Engineer: The target is a PARP-type domain-containing protein.

Target sequence: MSYDDFHSGRTIKATRKPHTCEQCGRKIEAEMPAYYAAGKYDGHFYTQHEHVECRAAGMAYAETTDLWGEEFTWFQHADHDMRADFGPWLLEHHPIVAERLNIEPD

Starting binder: QKRRASIPEVIYLKARIRRVLRLVEANGASERFRRRAENLRRRLKDRREADDVRAELTALRDELMRAIEAASQ

Predicted complex (target, then binder):
Amino acid sequence: MSYDDFHSGRTIKATRKPHTCEQCGRKIEAEMPAYYAAGKYDGHFYTQHEHVECRAAGMAYAETTDLWGEEFTWFQHADHDMRADFGPWLLEHHPIVAERLNIEPD
Amino acid sequence: QKRRASIPEVIYLKARIRRVLRLVEANGASERFRRRAENLRRRLKDRREADDVRAELTALRDELMRAIEAASQ
């Protein structure tokens, strides 16, 4: 982690063009609300978008697990054992996000 | 044509590698595990390596867990 690292974002009421959601990997259509963030990590600037529902789920999961900063859970990037942990939780609390991630009930 | 990982994906993978390194240290596991994990971290400087690094990290973690289990009897 670099001293100059940051991550800061806000909700945009309507995007001008489509984006890929960083949490689920699916498209955010143009003119839809989206969470937008810009950041710097290890000397590299980046931007990213998330569906508002996916951002809410990510924040709620971080609250439940106390996994923040570099440990923040990016659902689409998670490996199998992490999906087994958050999958049932998403199905219960954030079913729209679970659907986007193709998480099915057992 | 390899896809280029996003910065959030790189952050995630580096965090998972760090967890492997902590497991190696905590369990006194073979130096070969530490070297493999550090090599994967170096490979992430090229964001097109992310898919391969993810696959190798999964294999490394599984092998490490088996070695830890074997040492505990």

Analyst: All structures and binding outcomes here are computed rather than measured.

Engineer: The binder's Arg61, on helix 3, forms salt bridges with target Asp79 and Asp81. R61K would impair recognition. True?

Analyst: Not true; predicted recognition stays steady, and the starting design remains the incumbent. Lysine keeps the Asp81 bridge, which may be enough.

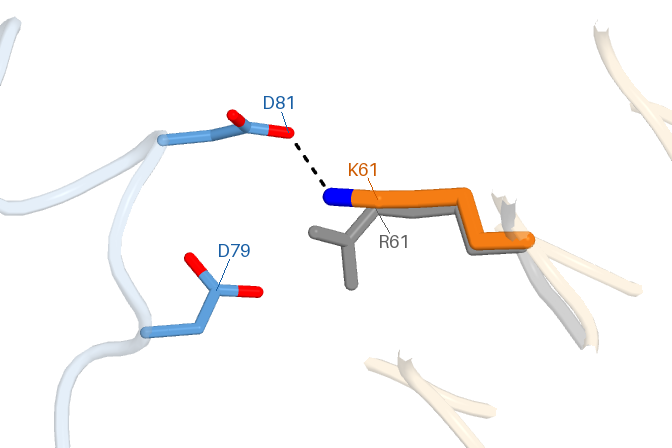
R61K near target Asp79 and Asp81, with the old side chain gray, the new one orange and target residues blue. Dashes in these pictures mark polar contacts in a single prediction; a bond that most other predictions lack is treated as absent in the text.

Engineer: Binder Pro8, on helix 1, rests against target Glu22, Tyr46 and Trp74. Quick check on P8Y: gain, loss, or wash?

Analyst: A large predicted loss. Tyrosine keeps those partners and hydrogen-bonds to target Gln48, but binder Lys14 and Arg54 lose packing contacts. The rigid ring may shift how the helix sits.

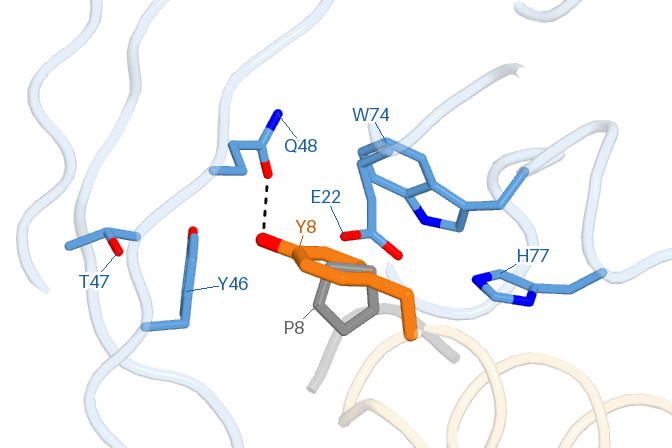
P8Y near target Glu22, Tyr46, Gln48 and Trp74.

Engineer: Binder Ala15, on helix 1, only grazes target Glu70 and Glu71. Is complex formation favoured or disfavoured by A15R?

Analyst: Disfavoured, in the prediction. Arginine gains a salt bridge to target Glu71 and hydrogen bonds to Thr73 and the backbone of Glu71 and Phe72. Binder Arg54 loses its packing against target His77, but the contacts don't clearly explain the decline.

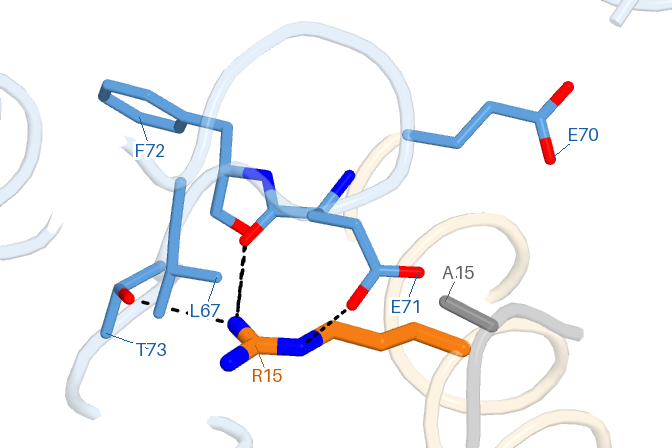
A15R near target Glu70, Glu71, Phe72 and Thr73.

Engineer: Binder Ile7, on helix 1, lies against target Tyr41 and Tyr46. Verdict on I7E?

Analyst: Predicted to be strongly detrimental. Glutamate keeps only Tyr46, and binder Arg18 loses its bridge to target Glu71. A charged group probably suits this aromatic patch poorly.

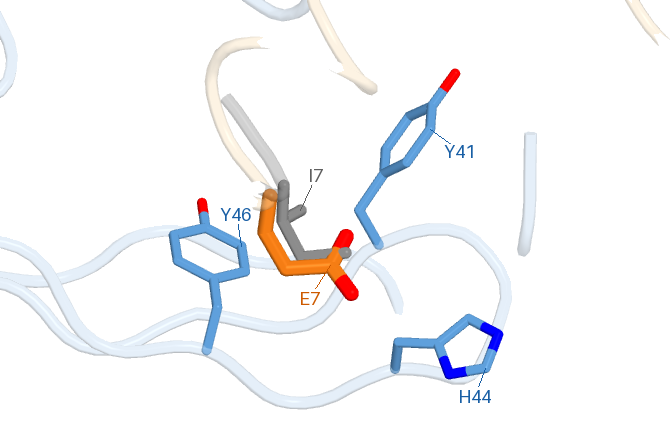
I7E near target Tyr41, His44 and Tyr46.

Engineer: A turn along, binder Ile11 contacts target Tyr41 and Glu70. Does I11F leave affinity intact?

Analyst: No, predicted affinity drops sharply. Phenylalanine keeps target Tyr41 but trades Glu70 for Tyr46. A broad, flat ring may fit here less well than an aliphatic chain.

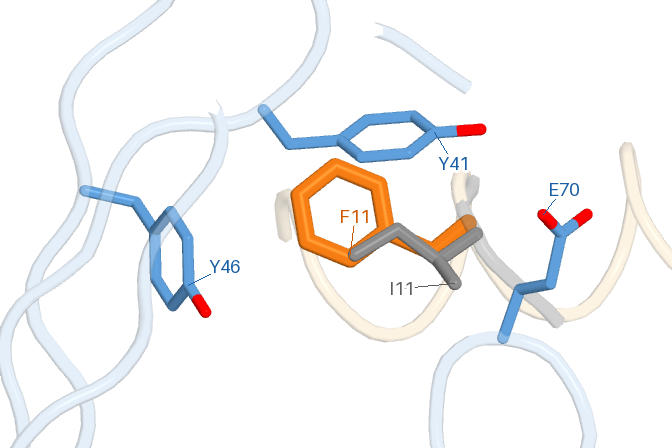
I11F near target Tyr41, Tyr46 and Glu70.

Engineer: Binder Arg36, on helix 2, makes no lasting contact with the target. Does R36K push affinity up or down, in your opinion?

Analyst: Up, as modelled, so this mutant becomes the incumbent. Lysine doesn't engage the target either. Elsewhere, binder Pro8 gains target Gln48 and binder Tyr12 gains Phe72 and Thr73, while binder Arg54 releases His77. Any effect seems indirect.

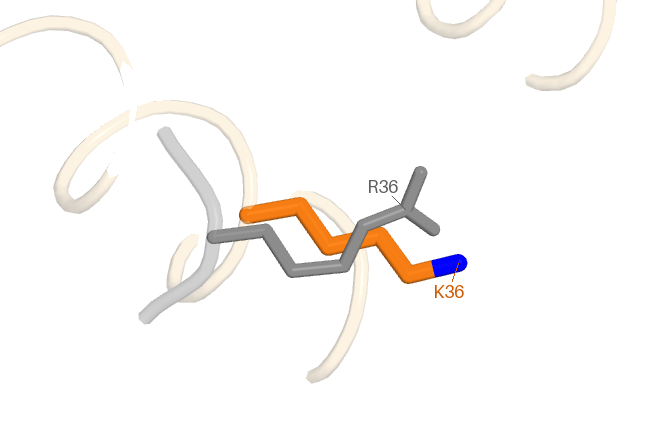
R36K, with no target residue close enough to draw.

Engineer: Binder Tyr12, on helix 1, touches target Phe72, Thr73, Trp74, His77, Ala78 and Met82. Y12S would impair recognition. True?

Analyst: Not true; recognition is predicted to improve, and Y12S joins R36K in the incumbent. Serine touches target Trp74 and His77 and hydrogen-bonds to the His77 backbone, while binder Arg18 gains a bond to the backbone of target Glu70. Less bulk may let the helix settle better.

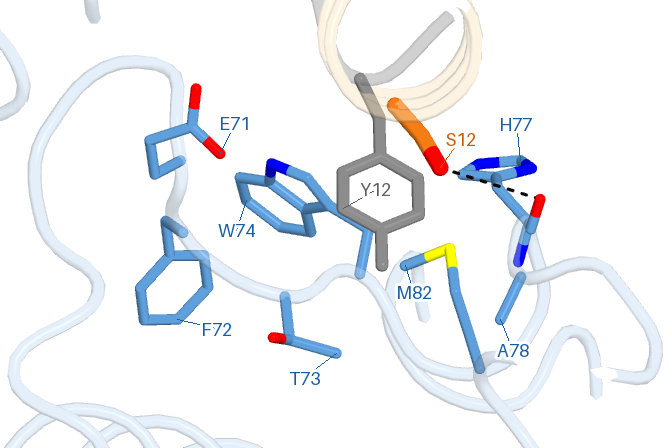
Y12S near target Phe72, Thr73, Trp74, His77 and Met82.

Engineer: Binder Val53, on helix 3, has no regular partner on the target. V53F: gain, loss, or wash?

Analyst: A computed loss. Phenylalanine finds no partner either, so the contacts offer no explanation. The larger side chain might disturb the binder's own fold.

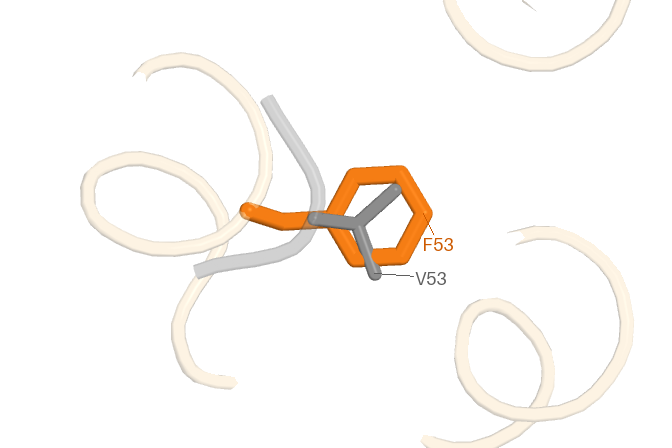
V53F, with no target residue close enough to draw.

Engineer: Back to binder Pro8, against target Glu22, Tyr46 and Trp74. Does P8N favour or disfavour complex formation?

Analyst: The prediction strongly disfavours it. Asparagine hydrogen-bonds to target Glu22, Gln48 and Trp74 but leaves Tyr46, and binder Ser6 loses its bond to Glu22. The new bonds may not repay the cost of stripping water from an amide.

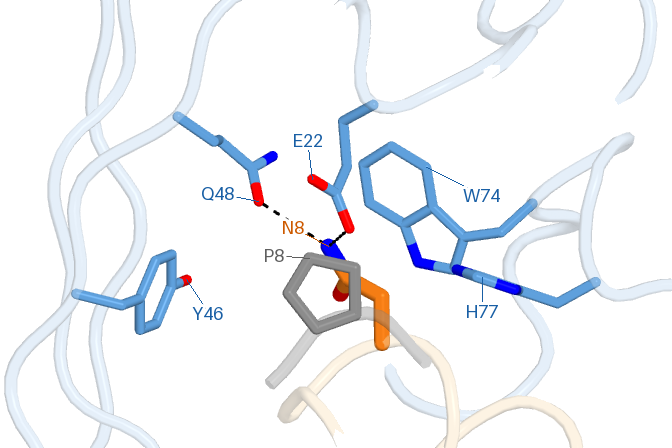
P8N near target Glu22, Tyr46, Gln48 and Trp74.

Engineer: Binder Ala15 still just brushes target Glu70 and Glu71. Verdict on A15K?

Analyst: Beneficial, as predicted from the structure, and the incumbent takes on A15K. Lysine lies along target Glu71 and Met82, hydrogen-bonding to Thr73 and the Glu71 backbone. Its compact tip may fit this acidic loop better than arginine's, though the arginine mutant had a different background, including binder Tyr12.

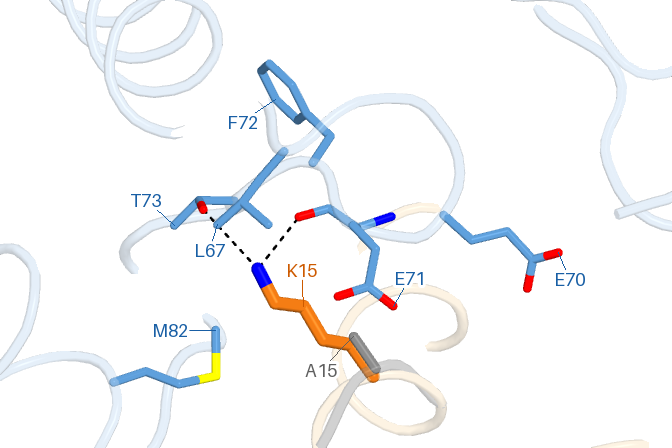
A15K near target Glu70, Glu71, Thr73 and Met82.

Engineer: Binder Ser6, in the loop before helix 1, hydrogen-bonds to target Glu22. Does S6R leave affinity intact?

Analyst: Yes, predicted affinity is about the same, so the incumbent stays. Arginine forms a salt bridge with target Glu22 and bonds to the Thr47 backbone, but binder Pro8 loses target Tyr46. These changes may cancel.

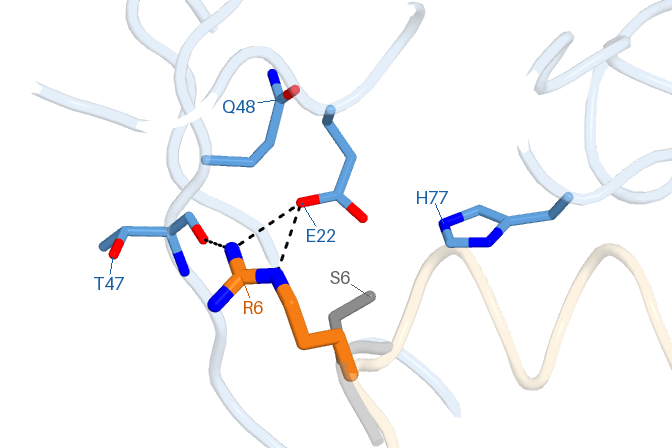
S6R near target Glu22 and Thr47.

Engineer: Binder Arg18, on helix 1, forms salt bridges with target Glu70 and Glu71 and bonds to the Glu70 backbone. I'd welcome your opinion on whether R18W moves affinity up or down.

Analyst: Down, in the prediction. Tryptophan merely skims Glu71, and losing the charge pairing is the likely cost.

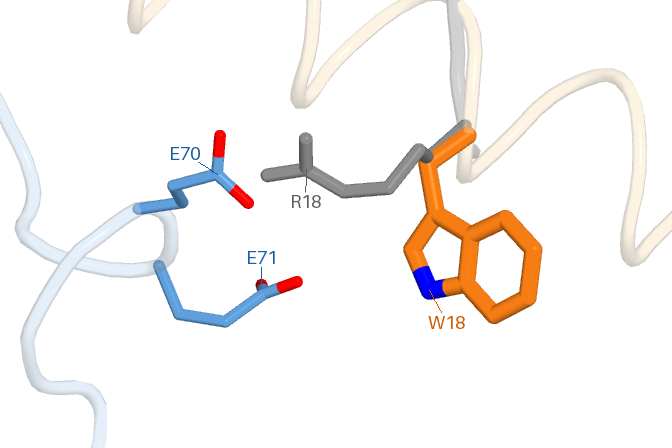
R18W near target Glu70 and Glu71.

Engineer: Next door, binder Arg19 touches target Met82 and pairs with Asp85. R19W would impair recognition. True?

Analyst: True, modelled recognition is impaired. Tryptophan keeps Met82 and hydrogen-bonds to target Glu71, which also gains a bridge from binder Arg22. Apparently that doesn't replace the Asp85 salt bridge.

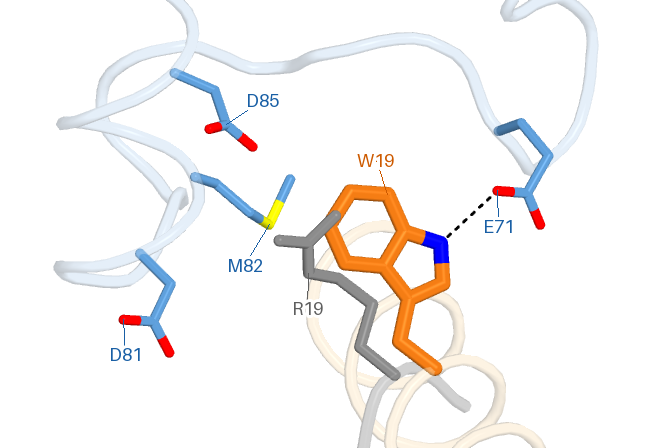
R19W near target Glu71, Met82 and Asp85.

Engineer: Binder Ile11 sits against target Tyr41 and Glu70. Quick check on I11M: gain, loss, or wash?

Analyst: A predicted wash, so isoleucine stays. Methionine keeps only Tyr41, and binder Pro8 loses target Tyr46. A flexible, nonaromatic chain seems tolerable here.

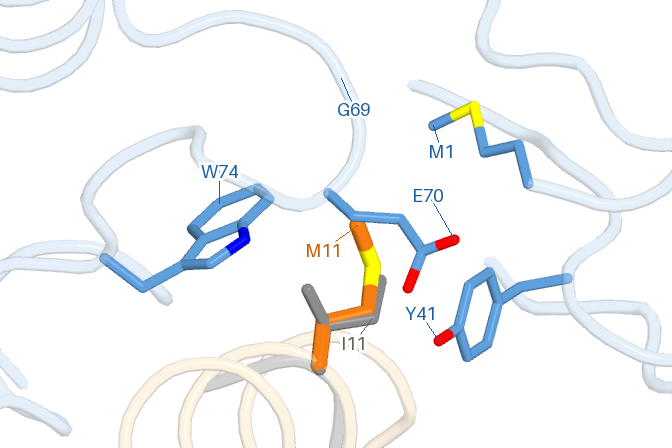
I11M near target Tyr41, Glu70 and Trp74.

Engineer: Binder Ser12 touches target His77 and bonds to its backbone. Is complex formation favoured or disfavoured by S12W?

Analyst: Heavily disfavoured, as computed. Tryptophan keeps those contacts and adds target Thr73, Ala78 and Met82, while binder Lys15 loses Met82. As with tyrosine, a large ring may crowd the site despite touching more of it.

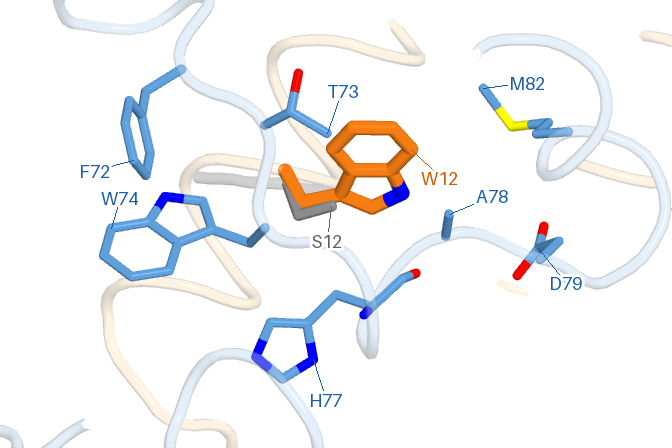
S12W near target Thr73, His77, Ala78 and Met82.

Engineer: Binder Pro8 still meets target Glu22, Tyr46 and Trp74. Verdict on P8M?

Analyst: Neutral in the prediction, so proline stays. Methionine keeps those contacts and adds target Gln48. Being nonpolar and flexible, it probably avoids the drawbacks of both asparagine and tyrosine.

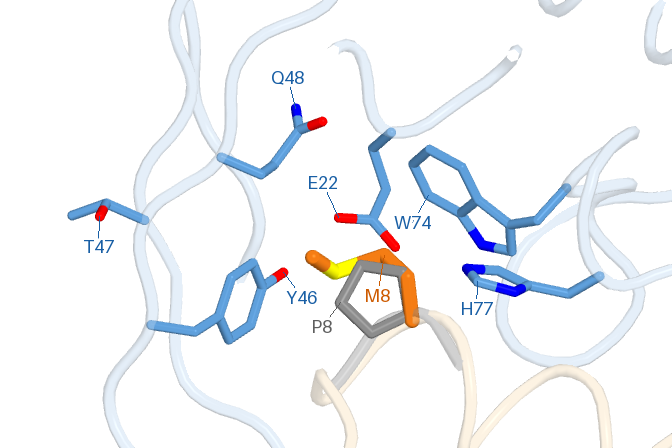
P8M near target Glu22, Tyr46, Gln48 and Trp74.

Engineer: Binder Arg18 pairs with target Glu70 and Glu71. Does R18P leave affinity intact?

Analyst: No, expected affinity falls steeply. Proline holds on to nothing on the target. Binder Lys15 swaps its bond to target Thr73 for the Phe72 backbone, and binder Arg19 loses target Asp85. Besides removing the charge, proline probably distorts the helix, since it lacks a backbone amide hydrogen.

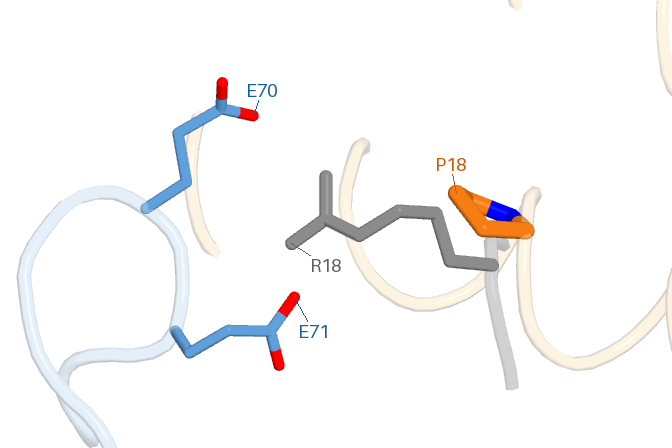
R18P near target Glu70 and Glu71.

Engineer: Binder Arg61 now bridges only to target Asp81. Would you say R61L pushes affinity up or down?

Analyst: Down, as modelled. Leucine makes no lasting target contact. Binder Arg19 picks up Asp81, but it and binder Pro8 and Lys14 lose packing contacts. Since lysine is tolerated, the positive charge seems to matter.

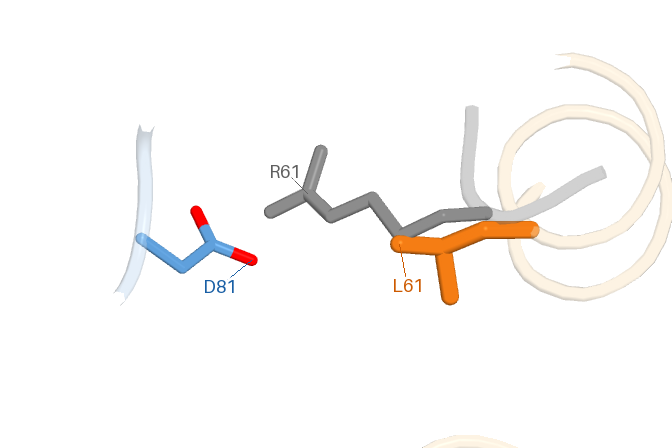
R61L near target Asp81.

Engineer: Binder Ile11 touches target Tyr41 and Glu70. I11Y would impair recognition. True?

Analyst: True, predicted recognition suffers. Tyrosine keeps those partners, but binder Pro8 loses target Tyr46 and binder Lys14 loses target Tyr41. This again suggests that a ring fits poorly here.

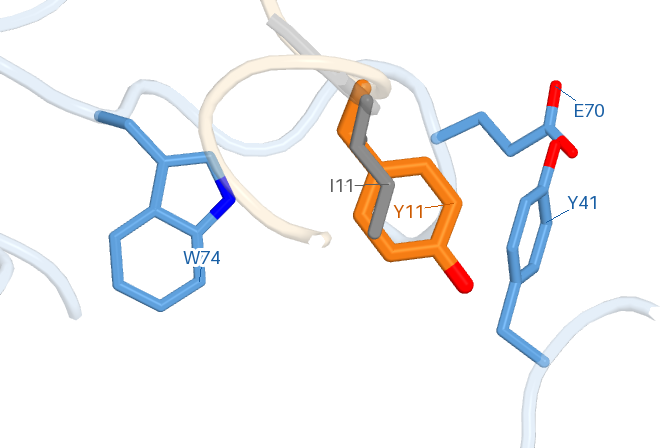
I11Y near target Tyr41, Glu70 and Trp74.

Engineer: Which design comes out best overall?

Analyst: The incumbent carrying the mutations R36K, Y12S and A15K. It is predicted to bind far better than the start, with a confidently modelled interface.

Final binder: QKRRASIPEVISLKKRIRRVLRLVEANGASERFRRKAENLRRRLKDRREADDVRAELTALRDELMRAIEAASQ

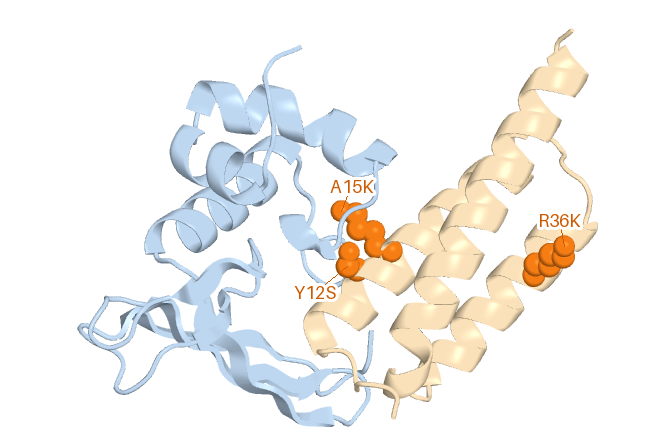
The final complex, with the target pale blue, the binder pale orange and the side chains that differ from the start as orange spheres.

Engineer: What does this target want from a binder?

Analyst: The predictions favour an interface carried by helix 1, with a nonpolar patch at its start. Binder Ile7, Pro8 and Ile11 cover target Tyr41, His44, Tyr46 and Trp74, and methionine is tolerated at 8 or 11. Position 12 does best with a small serine bonded to the backbone of target His77.

Farther along, they favour positive side chains facing the target's acids. Binder Lys14 meets target Asp42, Arg16 meets Asp79, Arg18 meets Glu70 and Glu71, and Arg19 meets Asp85, while Arg61 on helix 3 reaches Asp81. Binder Lys15 bonds to target Thr73 and the Glu71 backbone.

They argue against aromatic rings at binder positions 8, 11, 12 and 53, glutamate at 7, asparagine at 8, and removing the charge at 18, 19 or 61, especially with proline at 18. Arginine at 15 also fares poorly in the starting design, so extra contacts alone are no guide to better predicted binding.